# Side-chain changes in a nanobody designed against a Panagrolaimus DUF4440 protein

A methionine projecting from a helix, with charged residues close by, gave this site its character. It belonged to the target, a DUF4440 domain-containing protein from Panagrolaimus, and the binder designed against it was a nanobody (VHH) of 116 residues. All structures and binding effects described here were predicted by computation, and none was measured.

Target sequence, possibly one domain of the full protein: MTFSKEEAEKVKKHFHDETMKYFMAKDVKGLTSLYHPDAVLIHQGKWCAYGTDEISKKNEEIVNMTWDFDIKEVSTEATGDGKFVVHKSEFTGKQDPSKKGWFAQIYMKGEDGKYLIVHDIFSM

Starting nanobody: EVQLVESGGGLVQAGGSLRLFCAASGFTVSSAYMAWLRQAPGKRREWVALIFDDGSTYYADSVKDRFTISRDNAKNTVSLQMNSLKPEDTAIYFCARFNPGGVDLWGQGTQVTVSS

Predicted starting complex, target first:
């Protein structure tokens, strides 16, 4: 049976809900816990953070940023076996529409059945 | 017109209780992510309680077990029951709607003052 789009949307919703919670609480450890130990966080054309130590350092900066964007979902799709879920969105600054870009995240299902972010890239 | 209007603020003695209400118009609270935040004089605005679209609730450590966020879908309102109030709870309380991009709708705020 093919992993459904509805099931893929539930995986994405989980990460977005957890991200909102940890961001509101300024919880760097919580935010970082969403990432696989071998994950990458990429600001396209600017920098790349590999692994939880480097990603945690970037998350310290990110939780203190003003997050004030309109976000438009582009797609959420999964491989047929559900091992990978890929999410893409676009964003536009609410107070400065010239601040716009996109992000994409890949969630990978571990052997314990839980997903972690393995690839997180954005452009702005 | 999409808006949030808070009510129920006022002066209360320490140890007392107060219930805040937030009336939403132009959208349905049962399908939204809603929050209460507060701002004490001279301090940054801080989150207090969240209620997610599936009904899950989360609280700041400073208010956990004393405050309860809930919603009334028939009245399209969100409320905050505040028990065992302390002078430190004195602040302007704001109702808000949020999404992954941040807060996208704020109420005007309602003053809560807790006297010792």
């Amino acid at each position: 049976m093919t992993f459904s789009k509805e099931e893929a949307e539930k995986v994405k919703k989980h990460f977005h809900d957890e991200t909102m919670k940890y961001f509101m609480a300024k919880d760097v450890k919580g935010l970082t816990s969403l990432y696989h130990p071998d994950a990458v966080l990429i600001h396209q054309g600017k920098w790349c953070a590999y692994g939880t130590d480097e990603i945690s350092k970037k998350n310290e900066e990110i939780v203190n940023m003003t997050w004030d964007f309109d976000i438009k979902e582009v797609s959420t799709e999964a491989t047929g076996d559900g091992k990978f879920v890929v999410h893409k969105s676009e964003f536009t600054g609410k107070q400065d529409p010239s601040k716009k870009g996109w992000f994409a995240q890949i969630y990978m299902k571990g052997e314990d059945g839980k997903y972690l972010i393995v690839h997180d890239i954005f452009s702005m | 017109e999409v808006q949030l209007v808070e009510s129920g603020g006022g002066l209360v003695q320490a140890g007392g209780s107060l219930r805040l209400f937030c009336a939403a118009s132009g959208f349905t609270v049962s399908s939204a992510y809603m929050a209460w935040l507060r701002q004490a004089p001279g301090k940054r605005r801080e989150w207090v309680a969240l209620i997610f679209d599936d009904g899950s609730t989360y609280y700041a450590d400073s208010v956990k077990d004393r405050f309860t966020i809930s919603r009334d879908n028939a009245k399209n309102t969100v409320s905050l029951q505040m028990n065992s109030l302390k002078p430190e709870d004195t602040a302007i309380y704001f109702c808000a709607r949020f999404n992954p991009g941040g807060v996208d709708l704020w109420g005007q705020g309602t003053q809560v003052t807790v006297s010792s």

Residues were numbered sequentially along each chain, without an antibody numbering scheme. In the starting model, the methionine, target Met20, lay against binder Tyr33 from CDR1 and Phe98 and Pro100 from CDR3. CDR2 faced target Lys13, Asp17 and Lys21, while the binder's framework residue Trp47 rested on target Met24 and Ala25. Each variant was made from the best design so far, called the reference, and compared with it.

## 1. Phenylalanine 52 to leucine

In CDR2, binder Phe52 lay against target Asp17 and Lys21. With leucine in its place, the variant came out far behind in the prediction, and Phe52 was kept. The complex could not be modelled with confidence, so no new contacts could be assigned. Since leucine is also hydrophobic, the size or flat face of the ring probably mattered.

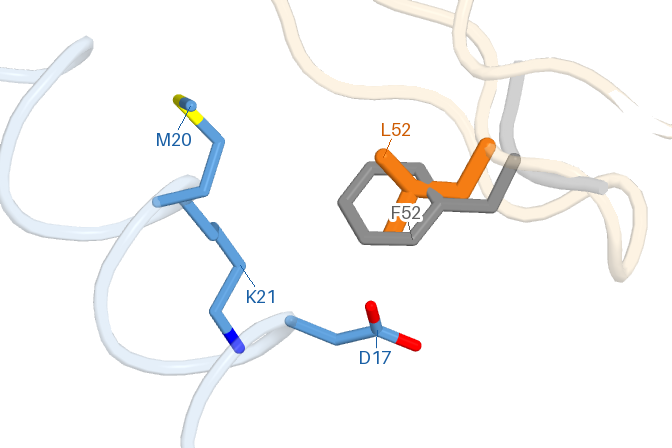
Phenylalanine 52 to leucine, with the old side chain in gray, the new one in orange and target Asp17, Met20 and Lys21 in blue. Each close-up shows one of several predicted models, with close polar atoms joined by dashes; only those that persist from model to model count as bonds in the text.

## 2. Glycine 101 to proline

Binder Gly101, in CDR3, made backbone-to-backbone hydrogen bonds with target Asp68 and Phe69. Proline here was computed to be strongly unfavorable and was discarded. No reliable binding geometry emerged. Proline has no amide hydrogen and restricts the backbone, and either property could have disrupted the pairing of the two chains.

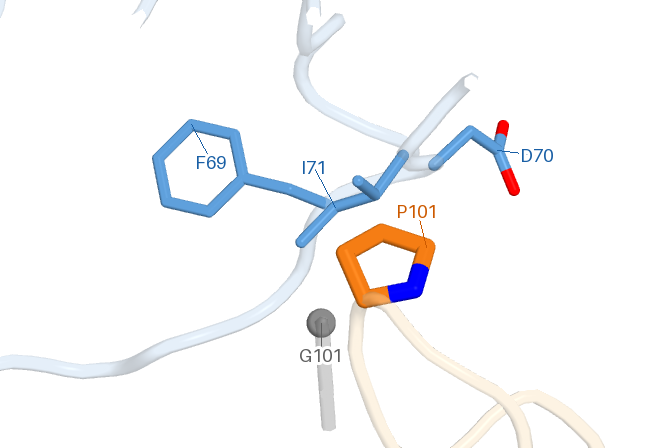
Glycine 101 to proline, superimposed on the reference pose beside target Phe69, Asp70 and Ile71.

## 3. Aspartate 53 to tryptophan

Binder Asp53, in CDR2, formed a salt bridge with target Lys13 but also sat near the like charge of target Asp17. The tryptophan variant fell far behind in the prediction, leaving the reference unchanged. Its placement on the target was uncertain. Losing the salt bridge and adding a bulky ring may have cost more than any relief from repulsion could repay.

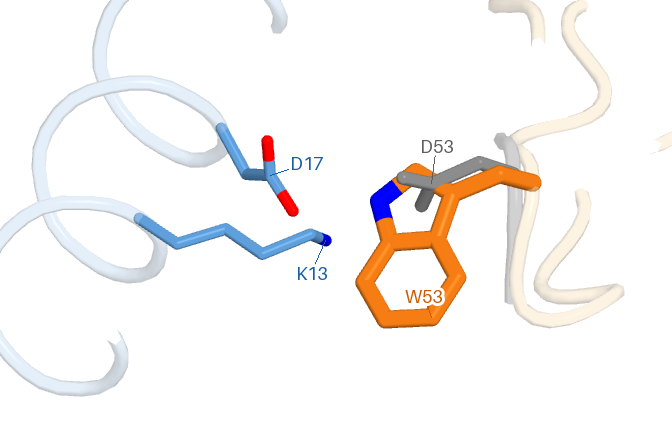
Aspartate 53 to tryptophan, overlaid on the reference pose with target Lys13 and Asp17.

## 4. Valine 103 to glutamine

Binder Val103, in CDR3, only grazed target Lys94. Changing it to glutamine was computed to be highly unfavorable, and the change was dropped. The model gave no dependable pose, and the slight original contact did not explain so large an effect. One possibility was that the position needed a nonpolar side chain to support the loop.

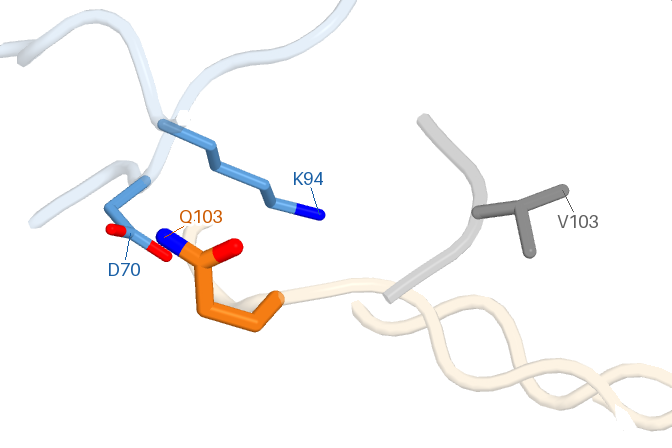
Valine 103 to glutamine, placed in the reference pose near target Asp70 and Lys94.

## 5. Valine 103 to isoleucine

The same binder valine, with its marginal contact to target Lys94, was next changed to isoleucine. This variant came out ahead in the prediction and became the reference. Binder Ile103 now lay against target Met24. Isoleucine keeps the branched, nonpolar character of valine and adds one carbon, which apparently helped it reach the methionine.

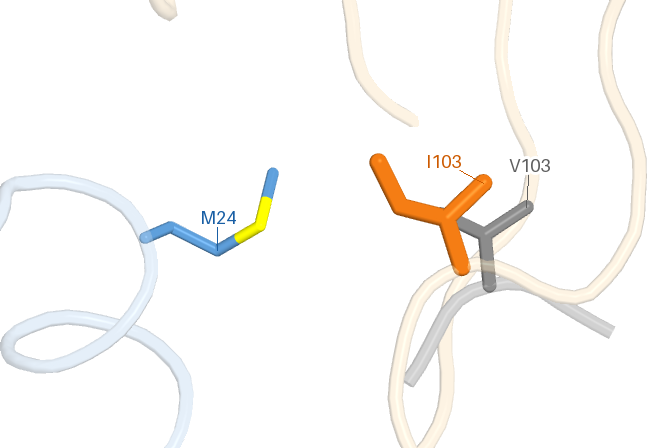
Valine 103 to isoleucine, shown with target Met24.

## 6. Isoleucine 103 to glutamate

Glutamate replaced binder Ile103, which had been resting on target Met24. The prediction put this variant far behind, so isoleucine stayed. No trustworthy complex was obtained. A carboxylate is a poor partner for methionine, and together with the glutamine result this suggested that long polar side chains did not suit the position, whether charged or neutral.

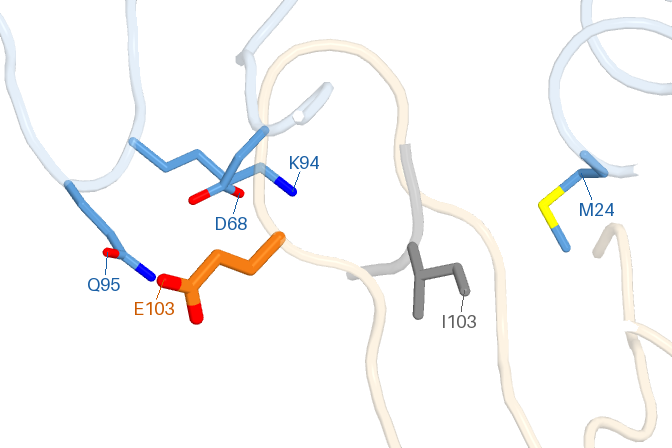
Isoleucine 103 to glutamate, superimposed on the reference pose with target Met24, Asp68, Lys94 and Gln95.

## 7. Tyrosine 58 to serine

Binder Tyr58, in CDR2, leaned on target Lys21. Shortening it to serine was computed to be strongly unfavorable, and the tyrosine was retained. Ser58 still touched Lys21, but binder Pro100 lost its contact with target Met20. The small side chain probably covered the lysine less well, and the loss in CDR3 hinted at a shift in how the nanobody sat.

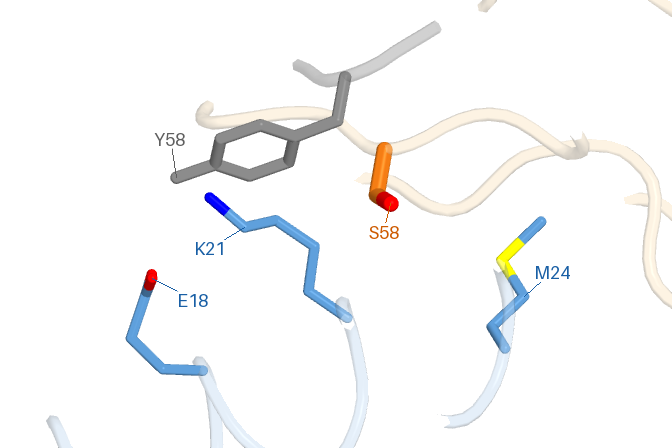
Tyrosine 58 to serine, beside target Glu18, Lys21 and Met24.

## 8. Phenylalanine 52 to lysine

The ring of binder Phe52, in contact with target Asp17 and Lys21, was exchanged for a lysine side chain. The variant came out far behind in the prediction and was set aside. It could not be positioned reliably. Lysine might in principle have paired with Asp17, but it would also have approached the positive charge of Lys21. As with leucine, loss of the aromatic surface was a plausible cause.

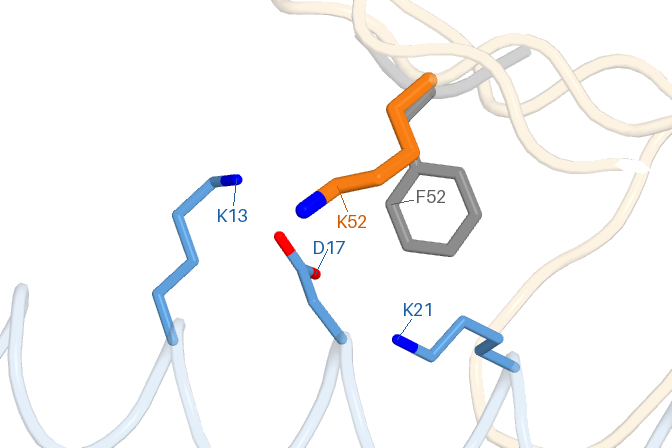
Phenylalanine 52 to lysine, overlaid on the reference pose with target Lys13, Asp17 and Lys21.

## 9. Glycine 101 to tyrosine

Tyrosine was introduced at binder Gly101, whose backbone paired with that of target Asp68 and Phe69. The computed effect was very unfavorable, and glycine remained. The arrangement of the complex was left in doubt. Unlike proline, tyrosine keeps its amide hydrogen, so the two results together pointed to a need for the small size or backbone freedom of glycine.

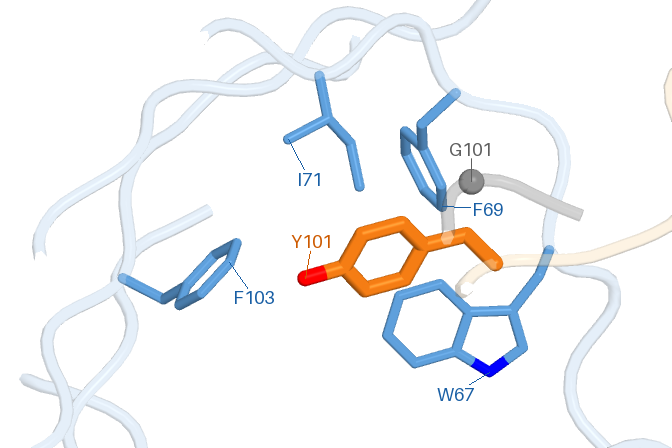
Glycine 101 to tyrosine, placed in the reference pose among target Trp67, Phe69, Ile71 and Phe103.

## 10. Proline 100 to tryptophan

Binder Pro100, in CDR3, touched target Met20. With tryptophan there, the variant came out behind in the prediction and was not carried forward.

Trp100 made backbone hydrogen bonds to target His16 and Trp67 and pressed against target His16, Thr19, Ile71 and Phe103. Binder Tyr33 also gained a contact with His16. These additions did not explain the outcome. However, position 100 no longer lay against Met20, and the large, rigid indole may have reached its new neighbors at the expense of a good fit.

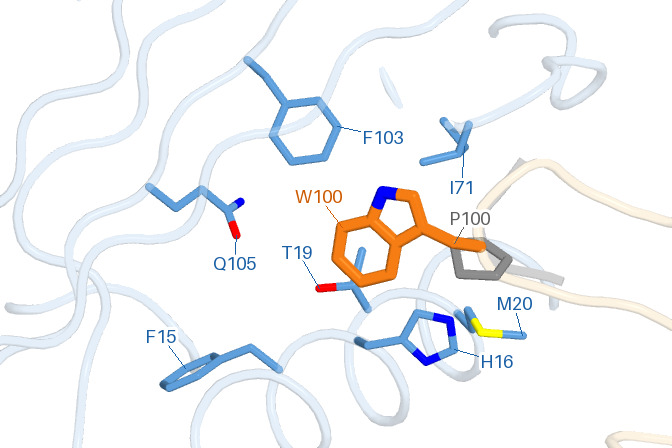
Proline 100 to tryptophan, with target residues including His16, Thr19, Met20, Ile71 and Phe103.

## 11. Tyrosine 33 to tryptophan

In the reference at this stage, binder Tyr33 of CDR1 was hydrogen-bonded to target Asp17 and lay against both Asp17 and Met20. Tryptophan was computed to be strongly unfavorable, so the reference stood. The model did not settle on a credible pose. The wider ring system may have crowded the target helix, and it could not have reproduced the geometry of the tyrosine hydroxyl.

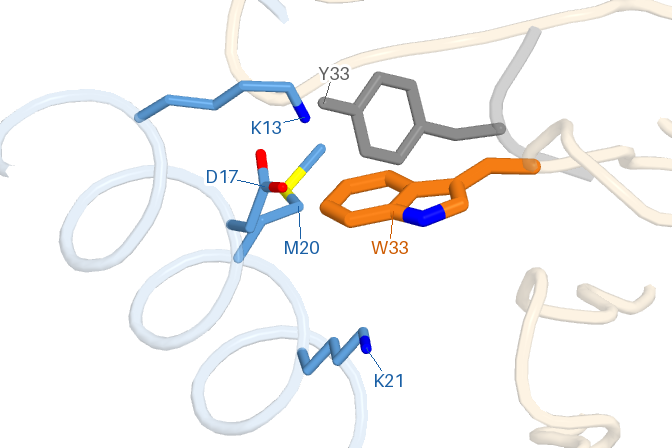
Tyrosine 33 to tryptophan, superimposed on the reference pose with target Lys13, Asp17, Met20 and Lys21.

## 12. Aspartate 53 to arginine

This change reversed the charge of binder Asp53, which paired with target Lys13 and lay close to target Asp17. The variant finished far behind in the prediction, and aspartate was kept. Its pose was too uncertain for contacts to be read. Arginine could have repelled Lys13, and because tryptophan had also fared badly, the lost salt bridge and added bulk were likely shared causes.

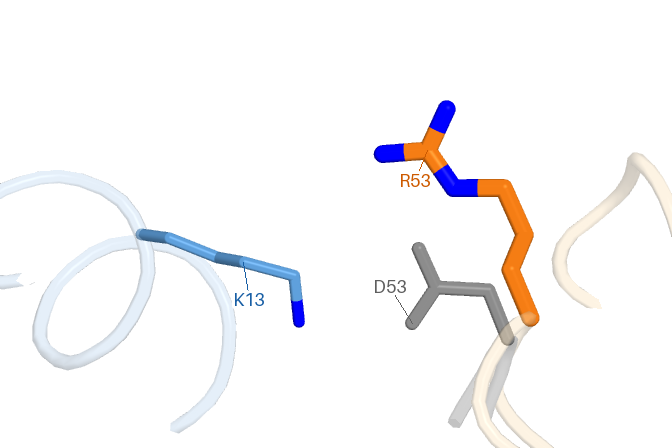
Aspartate 53 to arginine, overlaid on the reference pose next to target Lys13.

## 13. Phenylalanine 98 to tryptophan

Binder Phe98, in CDR3, sat against target Met20. Enlarging it to tryptophan was computed to be unfavorable, and the change was not adopted. Trp98 touched both Met20 and Met24 of the target, while binder Phe52 lost its contact with target Lys21. The larger ring may have eased CDR2 away from the helix, trading a local gain for a loss elsewhere.

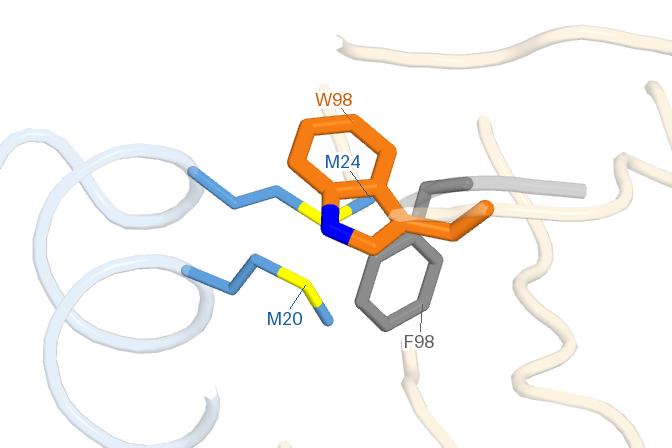
Phenylalanine 98 to tryptophan, shown with target Met20 and Met24.

## 14. Tyrosine 58 to proline

Proline took the place of binder Tyr58, a neighbor of target Lys21. This variant came out behind in the prediction, and tyrosine again stayed. Pro58 still met Lys21, so the contacts alone did not account for the result. Its small nonpolar ring perhaps replaced part of the tyrosine surface, which would fit a milder setback than that seen with serine.

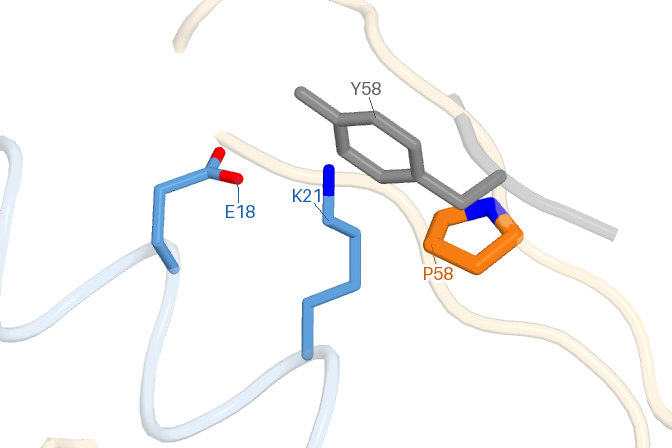
Tyrosine 58 to proline, beside target Glu18 and Lys21.

## 15. Proline 100 to leucine

Binder Pro100, still resting on target Met20, was changed to leucine. The variant came out far ahead in the prediction and became the reference, with Ile103 carried along.

Leu100 kept the contact with Met20, extended to target His16, Thr19 and Ile71, and made a backbone hydrogen bond to target Trp67. Replacing proline frees a backbone amide, but tryptophan had also bonded to Trp67, so that bond was unlikely to be the whole explanation. More probably, the smaller and more flexible leucine filled the neighboring space while staying against the methionine.

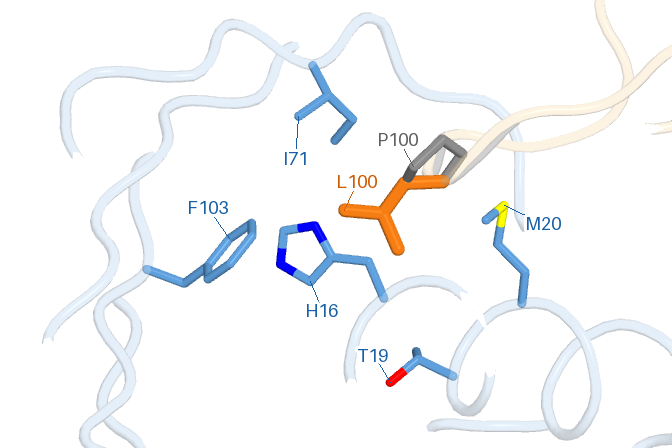
Proline 100 to leucine, among target His16, Thr19, Met20, Ile71 and Phe103.

## 16. Tyrosine 33 to asparagine

In the new reference, binder Tyr33 was hydrogen-bonded to target Lys13 and Asp17 and rested on Asp17 and Met20. The asparagine variant came out about level in the prediction, and the reference was retained.

Asn33 only brushed Met20. Binder Phe52 gained a contact with target Met20 and lost the one with Lys21, while binder Asp54 formed a salt bridge with target Lys13 and approached the like charge of Asp17. These rearrangements may have compensated for the missing tyrosine, suggesting that the position tolerated a smaller residue more readily than a larger one.

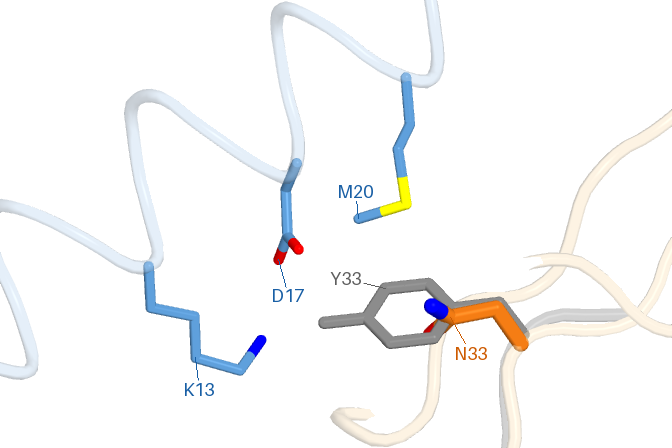
Tyrosine 33 to asparagine, with target Lys13, Asp17 and Met20.

## The resulting design and the preferences of the site

The best design overall was variant 15, which combined valine 103 to isoleucine with proline 100 to leucine. It came out far ahead of the starting nanobody in the prediction, and its interface was modelled with confidence.

Final nanobody: EVQLVESGGGLVQAGGSLRLFCAASGFTVSSAYMAWLRQAPGKRREWVALIFDDGSTYYADSVKDRFTISRDNAKNTVSLQMNSLKPEDTAIYFCARFNLGGIDLWGQGTQVTVSS

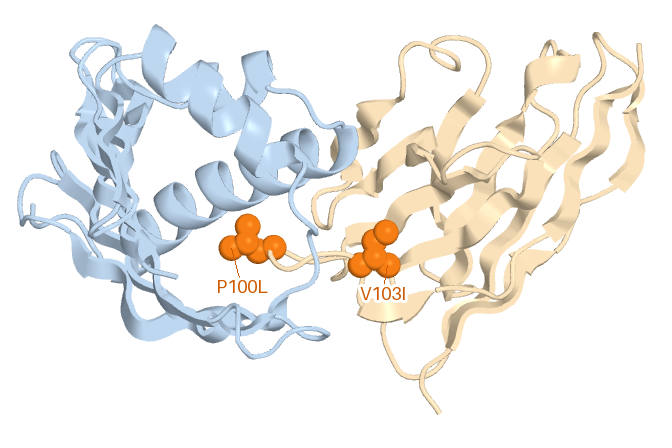
The whole final complex, with the target in pale blue, the binder in pale orange and the changed side chains, Leu100 and Ile103, as orange spheres.

The predictions favored a binder that covered target Met20 and Met24 with nonpolar side chains of well-matched size. In CDR3, this meant leucine at position 100, spanning target His16, Thr19, Met20 and Ile71, together with phenylalanine at 98 over both methionines and isoleucine at 103 against Met24. Binder Trp47 and Leu50 also bordered Met24, although neither was varied. Glycine was preferred at binder position 101, where the backbone paired with target Asp68 and Phe69.

Along the charged part of the helix, the predictions favored aromatic rings at binder positions 52 and 58 against target Lys21, and aspartate at 53 opposite target Lys13. Binder position 33 accepted either tyrosine or asparagine.

In the binder, the predictions argued against tryptophan at 33, 53, 98 or 100, glutamine or glutamate at 103, charge reversal at 53, loss of the aromatic ring at 52 or 58, and proline or tyrosine at 101. Added bulk was computed to be favorable only where an aliphatic side chain extended the nonpolar contact around the two target methionines.